# Editing a minibinder against biotin carboxyl carrier protein

A loop proline, held between the binder's first and third helices, marked the site studied on the biotin carboxyl carrier protein of acetyl-CoA carboxylase from Pseudomonadota. All structures and binding effects described here were computed rather than measured.

Target sequence: MSPLPGTFYRKPSPDSENFKNDGDSVEIDDVVGLAEVMKSFHEIKSTVSGGKIQFLIEDGDAIMPGQVIAEVE

Starting binder, 74 residues: SKFLEIAAKFQEEVEKLLKEGKLTREKLAKIKAKYKRLIKKAEEEEAELFRRVITAPASIFIDAFGAKIAALLQ

In silico complex, binder last:
């Protein structure tokens, strides 16, 4: 069975603010989004520091294992 | 993608053992650890390419699939 895609979310709940917006500074281990995979939710944390985040995908977009979701300038 | 291939192989190995009736929670945990190590090694080998990017970690997909399978073993 091939891996099913996950879904990317910019915020912890519909009533919350985004974890990060484009142009925000990031540090290692900052939460930048959620991945919903097989109805389980997982935090996506930055592995990079010293720059500003620019998301390459939109809220609700499908994601696959290892897919790049953001750049850090 | 190497990460997609690793995740697919994890699922194939787990599904094969499940269909053969040979999968236990202990063996599932060992297979998860094996594939998480392969993911970590792949990340280290590609560290320069990933130095300025954030990804959807393949380990999340391993954990999600593993949890789904673990529920079936009860």
């Amino acid at each position: 069975m091939s891996p099913l895609p996950g879904t990317f979310y910019r915020k912890p709940s519909p009533d919350s603010e985004n974890f990060k917006n484009d142009g925000d500074s990031v540090e290692i281990d900052d939460v930048v989004g959620l991945a919903e995979v097989m109805k389980s939710f997982h935090e996506i944390k930055s592995t990079v520091s010293g720059g500003k985040i620019q998301f390459l995908i939109e809220d609700g977009d499908a994601i696959m294992p290892g897919q790049v979701i953001a750049e850090v300038e | 993608s190497k990460f997609l291939e690793i995740a697919a192989k994890f699922q194939e190995e787990v599904e094969k053992l499940l269909k053969e009736g040979k999968l236990t929670r202990e063996k599932l945990a060992k297979i998860k650890a094996k594939y998480k190590r392969l993911i970590k090694k792949a990340e280290e080998e590609e560290a320069e390419l990933f130095r300025r990017v954030i990804t959807a970690p393949a380990s999340i997909f391993i954990d999600a699939f593993g949890a789904k399978i673990a529920a079936l073993l009860q």

That proline, target P65, lay in a largely nonpolar surface that included P3, V37, M38 and I63. Alongside it, a short binder strand and its flanking residues formed backbone hydrogen bonds with the target's C-terminal segment. Each candidate was made from the best design so far, called the parent.

## R52I/I54N

Binder R52, in helix 2, hydrogen-bonded to the backbone of target S49 and V72, while the strand residue I54 sat among target V32, S46, I53, I69 and V72. Under R52I/I54N, the predicted interaction was strongly disfavoured. No reliable pose emerged. Asparagine probably suited the nonpolar pocket poorly, although losing the arginine may also have contributed.

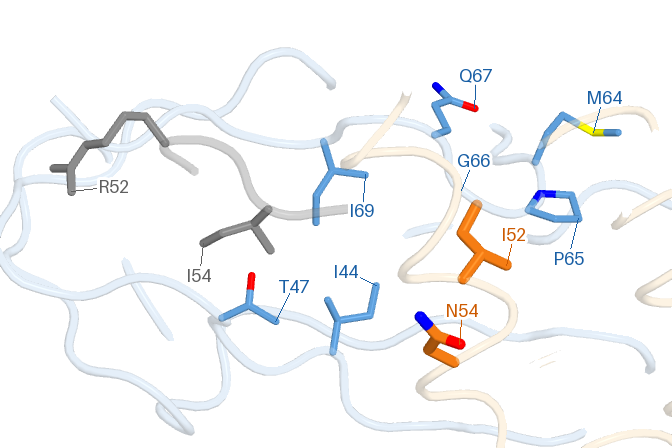
R52I/I54N laid onto the parent's pose, with old side chains gray, new ones orange and target residues, including I44, T47 and I69, blue. Each close-up shows one of several predicted models, with close polar atoms joined by dashes; some don't hold up in repeat predictions, and the text doesn't count them.

## R51K/K68H

Binder R51, in helix 2, grazed target V48, and K68, in helix 3, rested against target M38. R51K/K68H probably improved binding, according to the model, and became the parent. Both new residues kept those contacts, and binder L4 gained target M64. Histidine may be a better neighbour for methionine than charged lysine, but neither edit was tested alone.

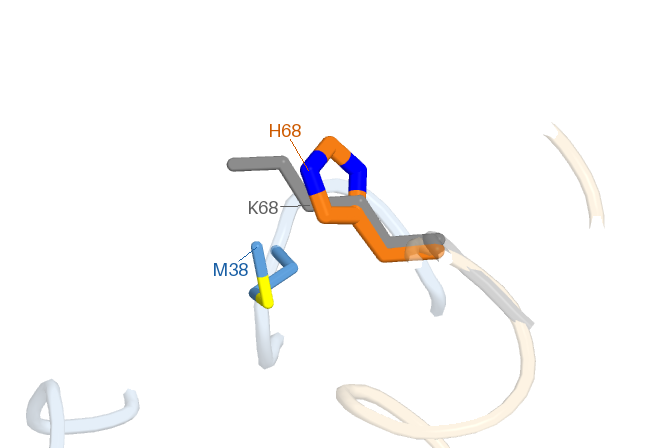
K68H beside target M38.

## F65E

Binder F65, in helix 3, also lay against target M38. In the model, F65E left the binder about as sticky as before, and it was not retained. Glutamate still reached M38, although helix 1 lost contacts with target P3 and M64. The position was perhaps exposed enough to keep a charge in water.

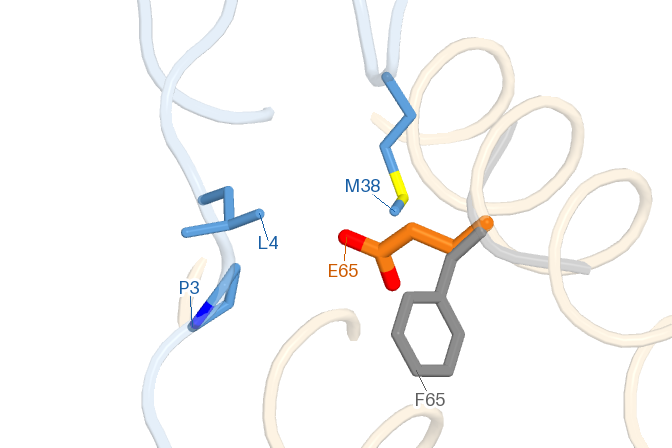
F65E with target P3, L4 and M38.

## A7I/A58V

Binder A7, in helix 1, touched target P3 and P65, while A58, in helix 3, touched P65. Under A7I/A58V, the computed interaction was disfavoured. Both larger residues still met P65, but binder positions 4 and 7 lost target P3. Branched side chains may have crowded the proline and shifted helix 1.

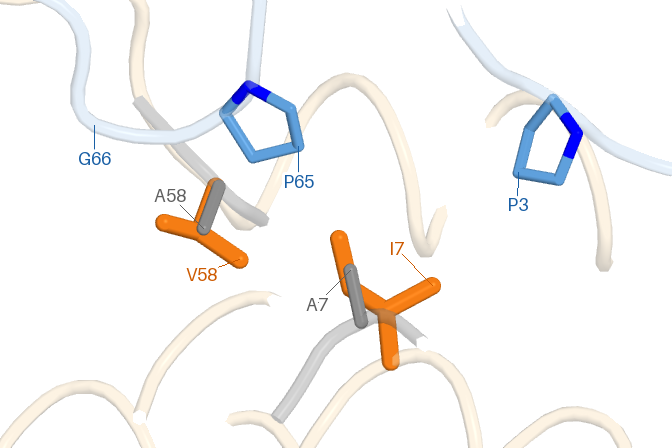
A7I/A58V with target P3, P65 and G66.

## A56I

Binder A56, in the loop after the strand, contacted target I63 and paired with the backbone of G66 and Q67. A56I probably made little difference to predicted binding, and the parent stood. Isoleucine kept the hydrogen bonds and reached target I44 and I69. Losses elsewhere, including the contact between binder F61 and target I63, may have cancelled that gain.

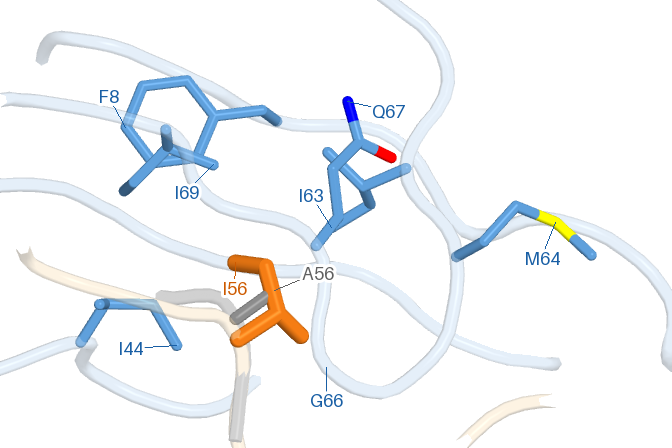
A56I among target I44, I63, G66, Q67 and I69.

## E12Q/A56V

Binder E12, in helix 1, leaned on target M1, and A56 on target I63. E12Q/A56V rendered the modelled binder neither clearly more nor less sticky, and was set aside. Glutamine only brushed M1. Valine preserved the alanine's contacts, while binder F61 again lost target I63, suggesting competition for space.

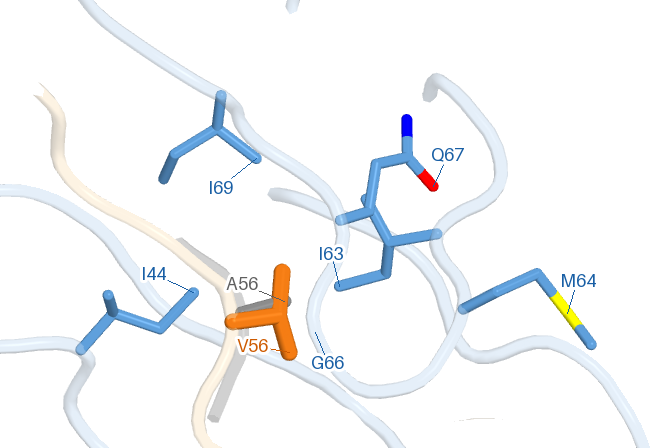
A56V with target I44, I63, G66 and Q67.

## L4V/F61K

Binder L4, in helix 1, covered target P3, M64 and P65, while F61, in helix 3, nestled among target P5, V37, I63, M64 and P65. Under L4V/F61K, interaction was predicted to be heavily disfavoured. The binder could not be placed with confidence. Burying a lysine in the ring's nonpolar seat was the likeliest cause, although the valine's share was not isolated.

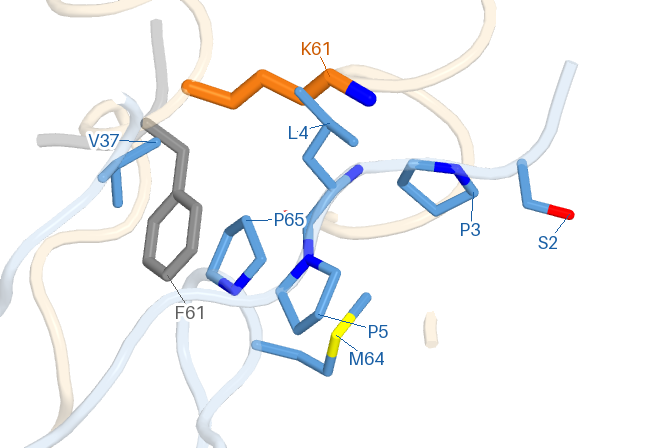
F61K among target P5, V37, M64 and P65.

## L4M/Q11W

Binder L4 and Q11, both in helix 1, shared target P3, with the leucine also reaching M64 and P65. L4M/Q11W probably left computed binding much as it was, and neither edit was kept. Methionine retained only target M64, and tryptophan met target M38 instead of P3. The packing seemed to have been redistributed without net benefit.

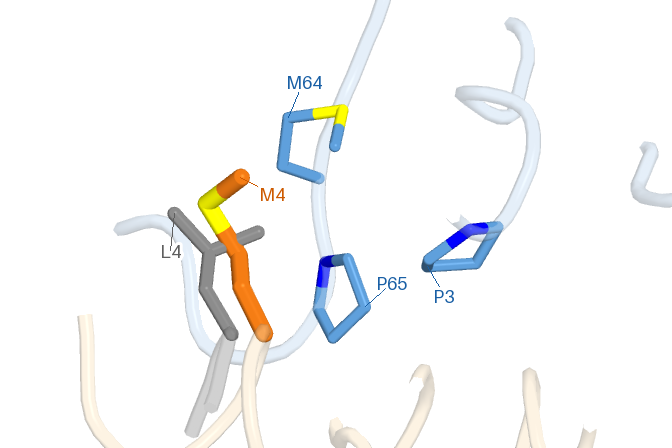
L4M beside target P3, M64 and P65.

## I54L/A64D

In the parent, binder I54 filled the pocket lined by target V32, S46, V48, I69 and V72, and A64, in helix 3, faced target V37. I54L/A64D made the binder far less sticky in the prediction. No dependable pose remained. Aspartate against valine would be costly to strip of water, and leucine's different branching may have fitted the strand or pocket poorly. Either could account for the result.

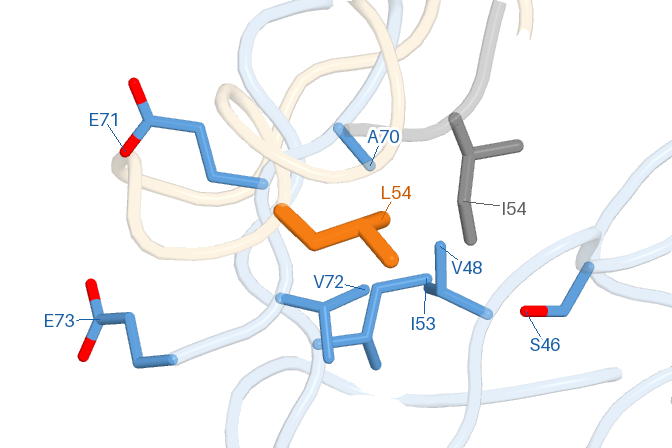
I54L laid onto the parent's pose, near target S46, V48, I53 and V72.

## L4D/P57V

Binder L4 lay over target P3, M64 and P65, whereas the loop residue P57 only skimmed target I44 and G66. Under L4D/P57V, the modelled interaction was sharply disfavoured. The arrangement of the complex was left uncertain. A charge on the nonpolar patch could have been responsible, as could the loss of a proline that stiffened the approach to helix 3.

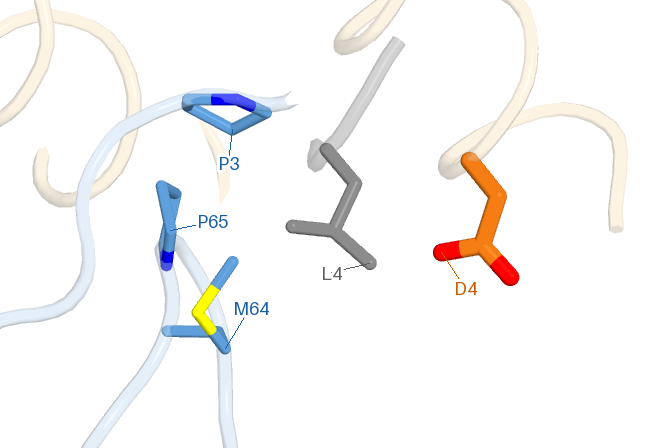
L4D laid onto the parent's pose, beside target P3, M64 and P65.

## L4Q/I60V

Binder L4 occupied that same patch, and I60, in helix 3, met target A35 and H42. L4Q/I60V probably had little effect on predicted binding, so the parent remained. Glutamine held target P3 and M64, valine held H42, and binder A8 gained target M1. Position 4 apparently accepted an uncharged polar residue, and position 60 a smaller nonpolar one.

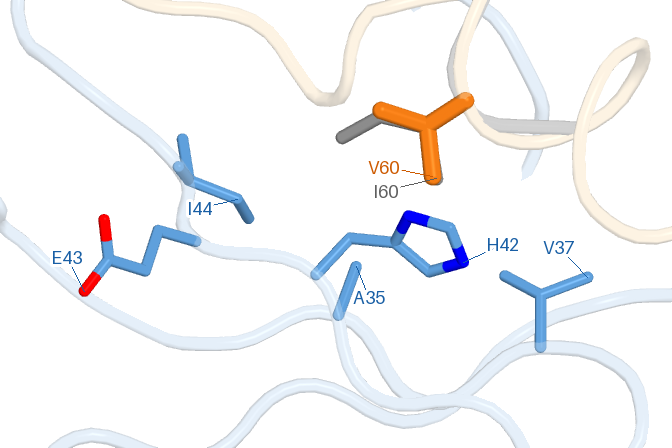
I60V with target A35, V37 and H42.

## E12Q

Binder E12, which rested on target M1, was now edited alone. E12Q rendered the binder stickier in the model, and this candidate became the parent. Glutamine made only glancing contact with M1, so packing did not explain the gain. Removing a negative charge may have helped against an acidic target. The comparison also suggested that A56V had earlier masked this benefit.

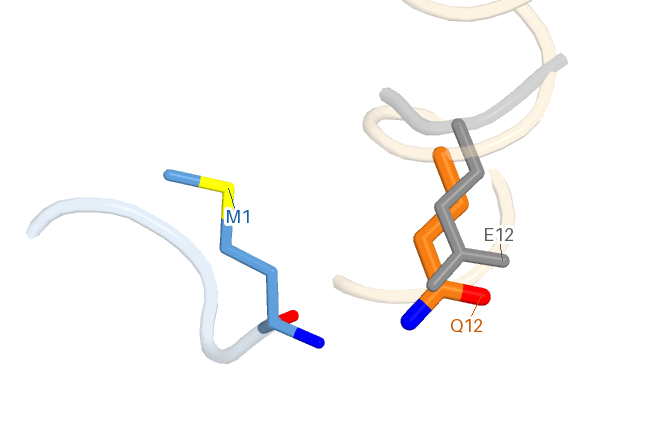
E12Q beside target M1.

## F65Y

Binder F65 still adjoined target M38 in the new parent. Under F65Y, the predicted interaction was essentially unaffected, and the edit was dropped. Tyrosine kept the same contact. Together with the glutamate result, this suggested a tolerant position at the rim of the interface.

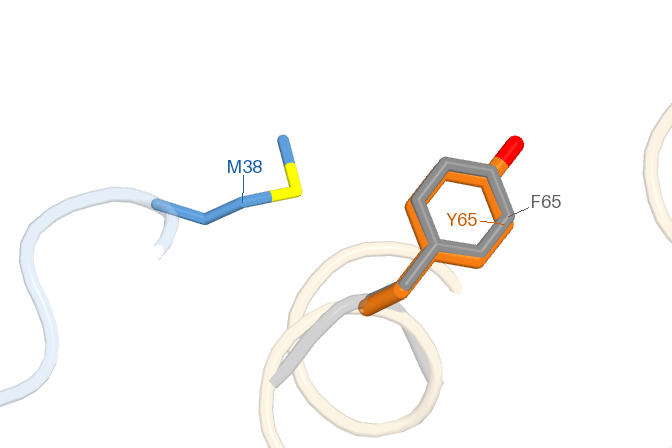
F65Y beside target M38.

## F3K/A8K

In helix 1, binder F3 lay against target G66, and A8 against target P3. F3K/A8K probably impaired binding, and by a large computed margin. Binder K3 still reached G66, but K8 merely grazed target L4, and binder L4 lost target P3. Renewed hydrogen bonds from binder R52 did not compensate. The lysines may have unsettled the helix's nonpolar face, though their separate effects were unknown.

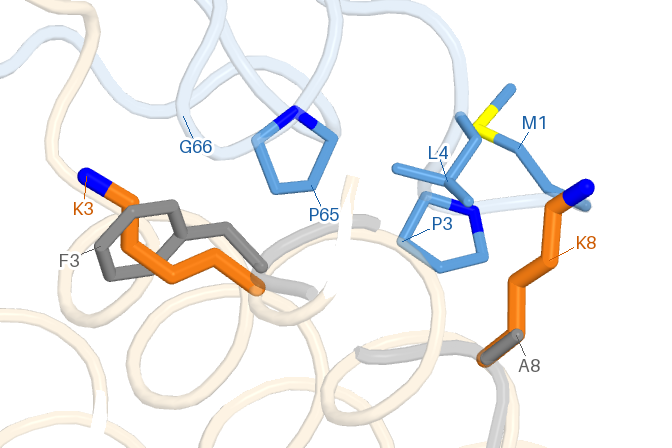
F3K/A8K with target P3, L4, P65 and G66.

## R52W/A58M

Binder R52 shared a backbone hydrogen bond with target V72, and A58 abutted target P65. R52W/A58M left the modelled binder less sticky. Tryptophan kept the bond and added target E71, and methionine added G66, but binder L4 lost target P65 and binder A8 lost target P3. As with A7I/A58V, bulk near P65 may have displaced helix 1, although position 58 was never edited alone.

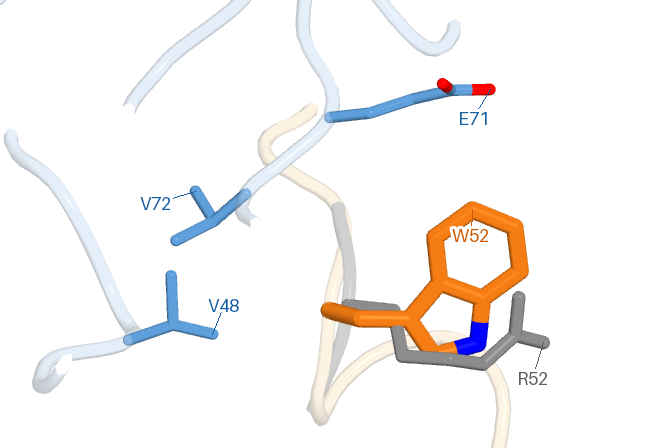
R52W with target V48, E71 and V72.

## K51R/A56V

Binder K51 lay at the fringe of target V48, while A56 touched target I63 and bonded to G66 and Q67. Under K51R/A56V, the computed interaction was strongly disfavoured. Both positions kept their contacts, but binder L4, T55 and P57 lost target M64, G66 and I44, respectively. Valine may have strained the loop. However, earlier candidates with branched residues there had matched their parent, so the returning arginine may also have mattered, and the size of the loss remained unexplained.

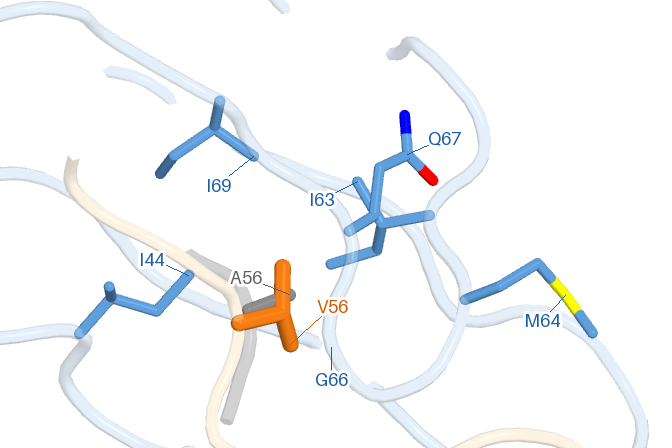
A56V among target I44, I63, M64 and G66.

## Q11F/K51M

Binder Q11 touched target P3 and hydrogen-bonded to the backbone of target L4, while K51 brushed target V48. Q11F/K51M probably improved binding, as modelled, and both edits were kept. Phenylalanine gave up the hydrogen bond and settled against target P3 and L4, while methionine stayed marginal to V48. Binder F50 and V53 gained backbone hydrogen bonds to target T47, and binder F61 reached target L4, although binder L4 and A8 lost P3. Both aromatic packing and a better-seated strand may have contributed.

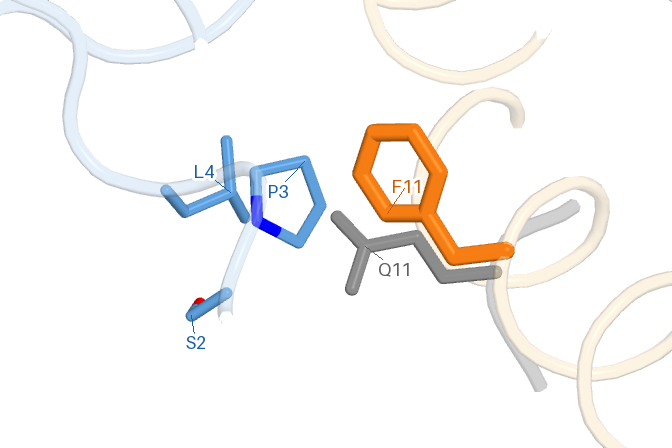
Q11F with target S2, P3 and L4.

## The final design and the target's preferences

The Q11F/K51M candidate was the best overall, carrying Q11F/E12Q/R51M/K68H relative to the start. It was predicted to bind far better than the starting design, with a confidently modelled interface.

Final binder: SKFLEIAAKFFQEVEKLLKEGKLTREKLAKIKAKYKRLIKKAEEEEAELFMRVITAPASIFIDAFGAHIAALLQ

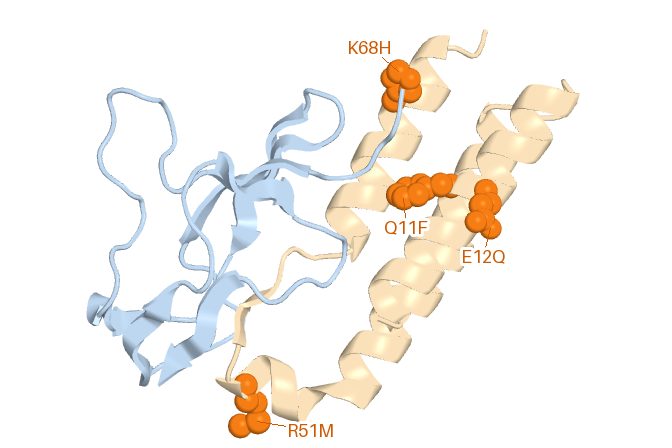
The final complex, with the target pale blue, the binder pale orange and the side chains that differ from the start as orange spheres.

The predictions favoured a binder that combined backbone pairing along target G66 to V72 with closely fitted nonpolar side chains. Binder I54 occupied the pocket formed by target V32, I69 and V72, and binder F61 covered the patch around target V37, I63 and P65. Alanine was the safest choice at binder positions 7 and 58, against P65, and at 64, against V37. Enlarging A56 brought no predicted gain. Toward the edges, the favoured combination was an aromatic residue at 11, neutral glutamine at 12, methionine at 51 and histidine at 68, although only the glutamine's benefit was isolated.

Binder position 65 tolerated varied chemistry, 60 accepted valine, and 4 accepted methionine or glutamine. The predictions argued against replacing I54 or P57, crowding target P65, or introducing charge on the nonpolar face at binder positions 3, 4, 8, 61 and 64. Each of these cautions rested on paired edits, so they applied more firmly to the surface as a whole than to any single residue.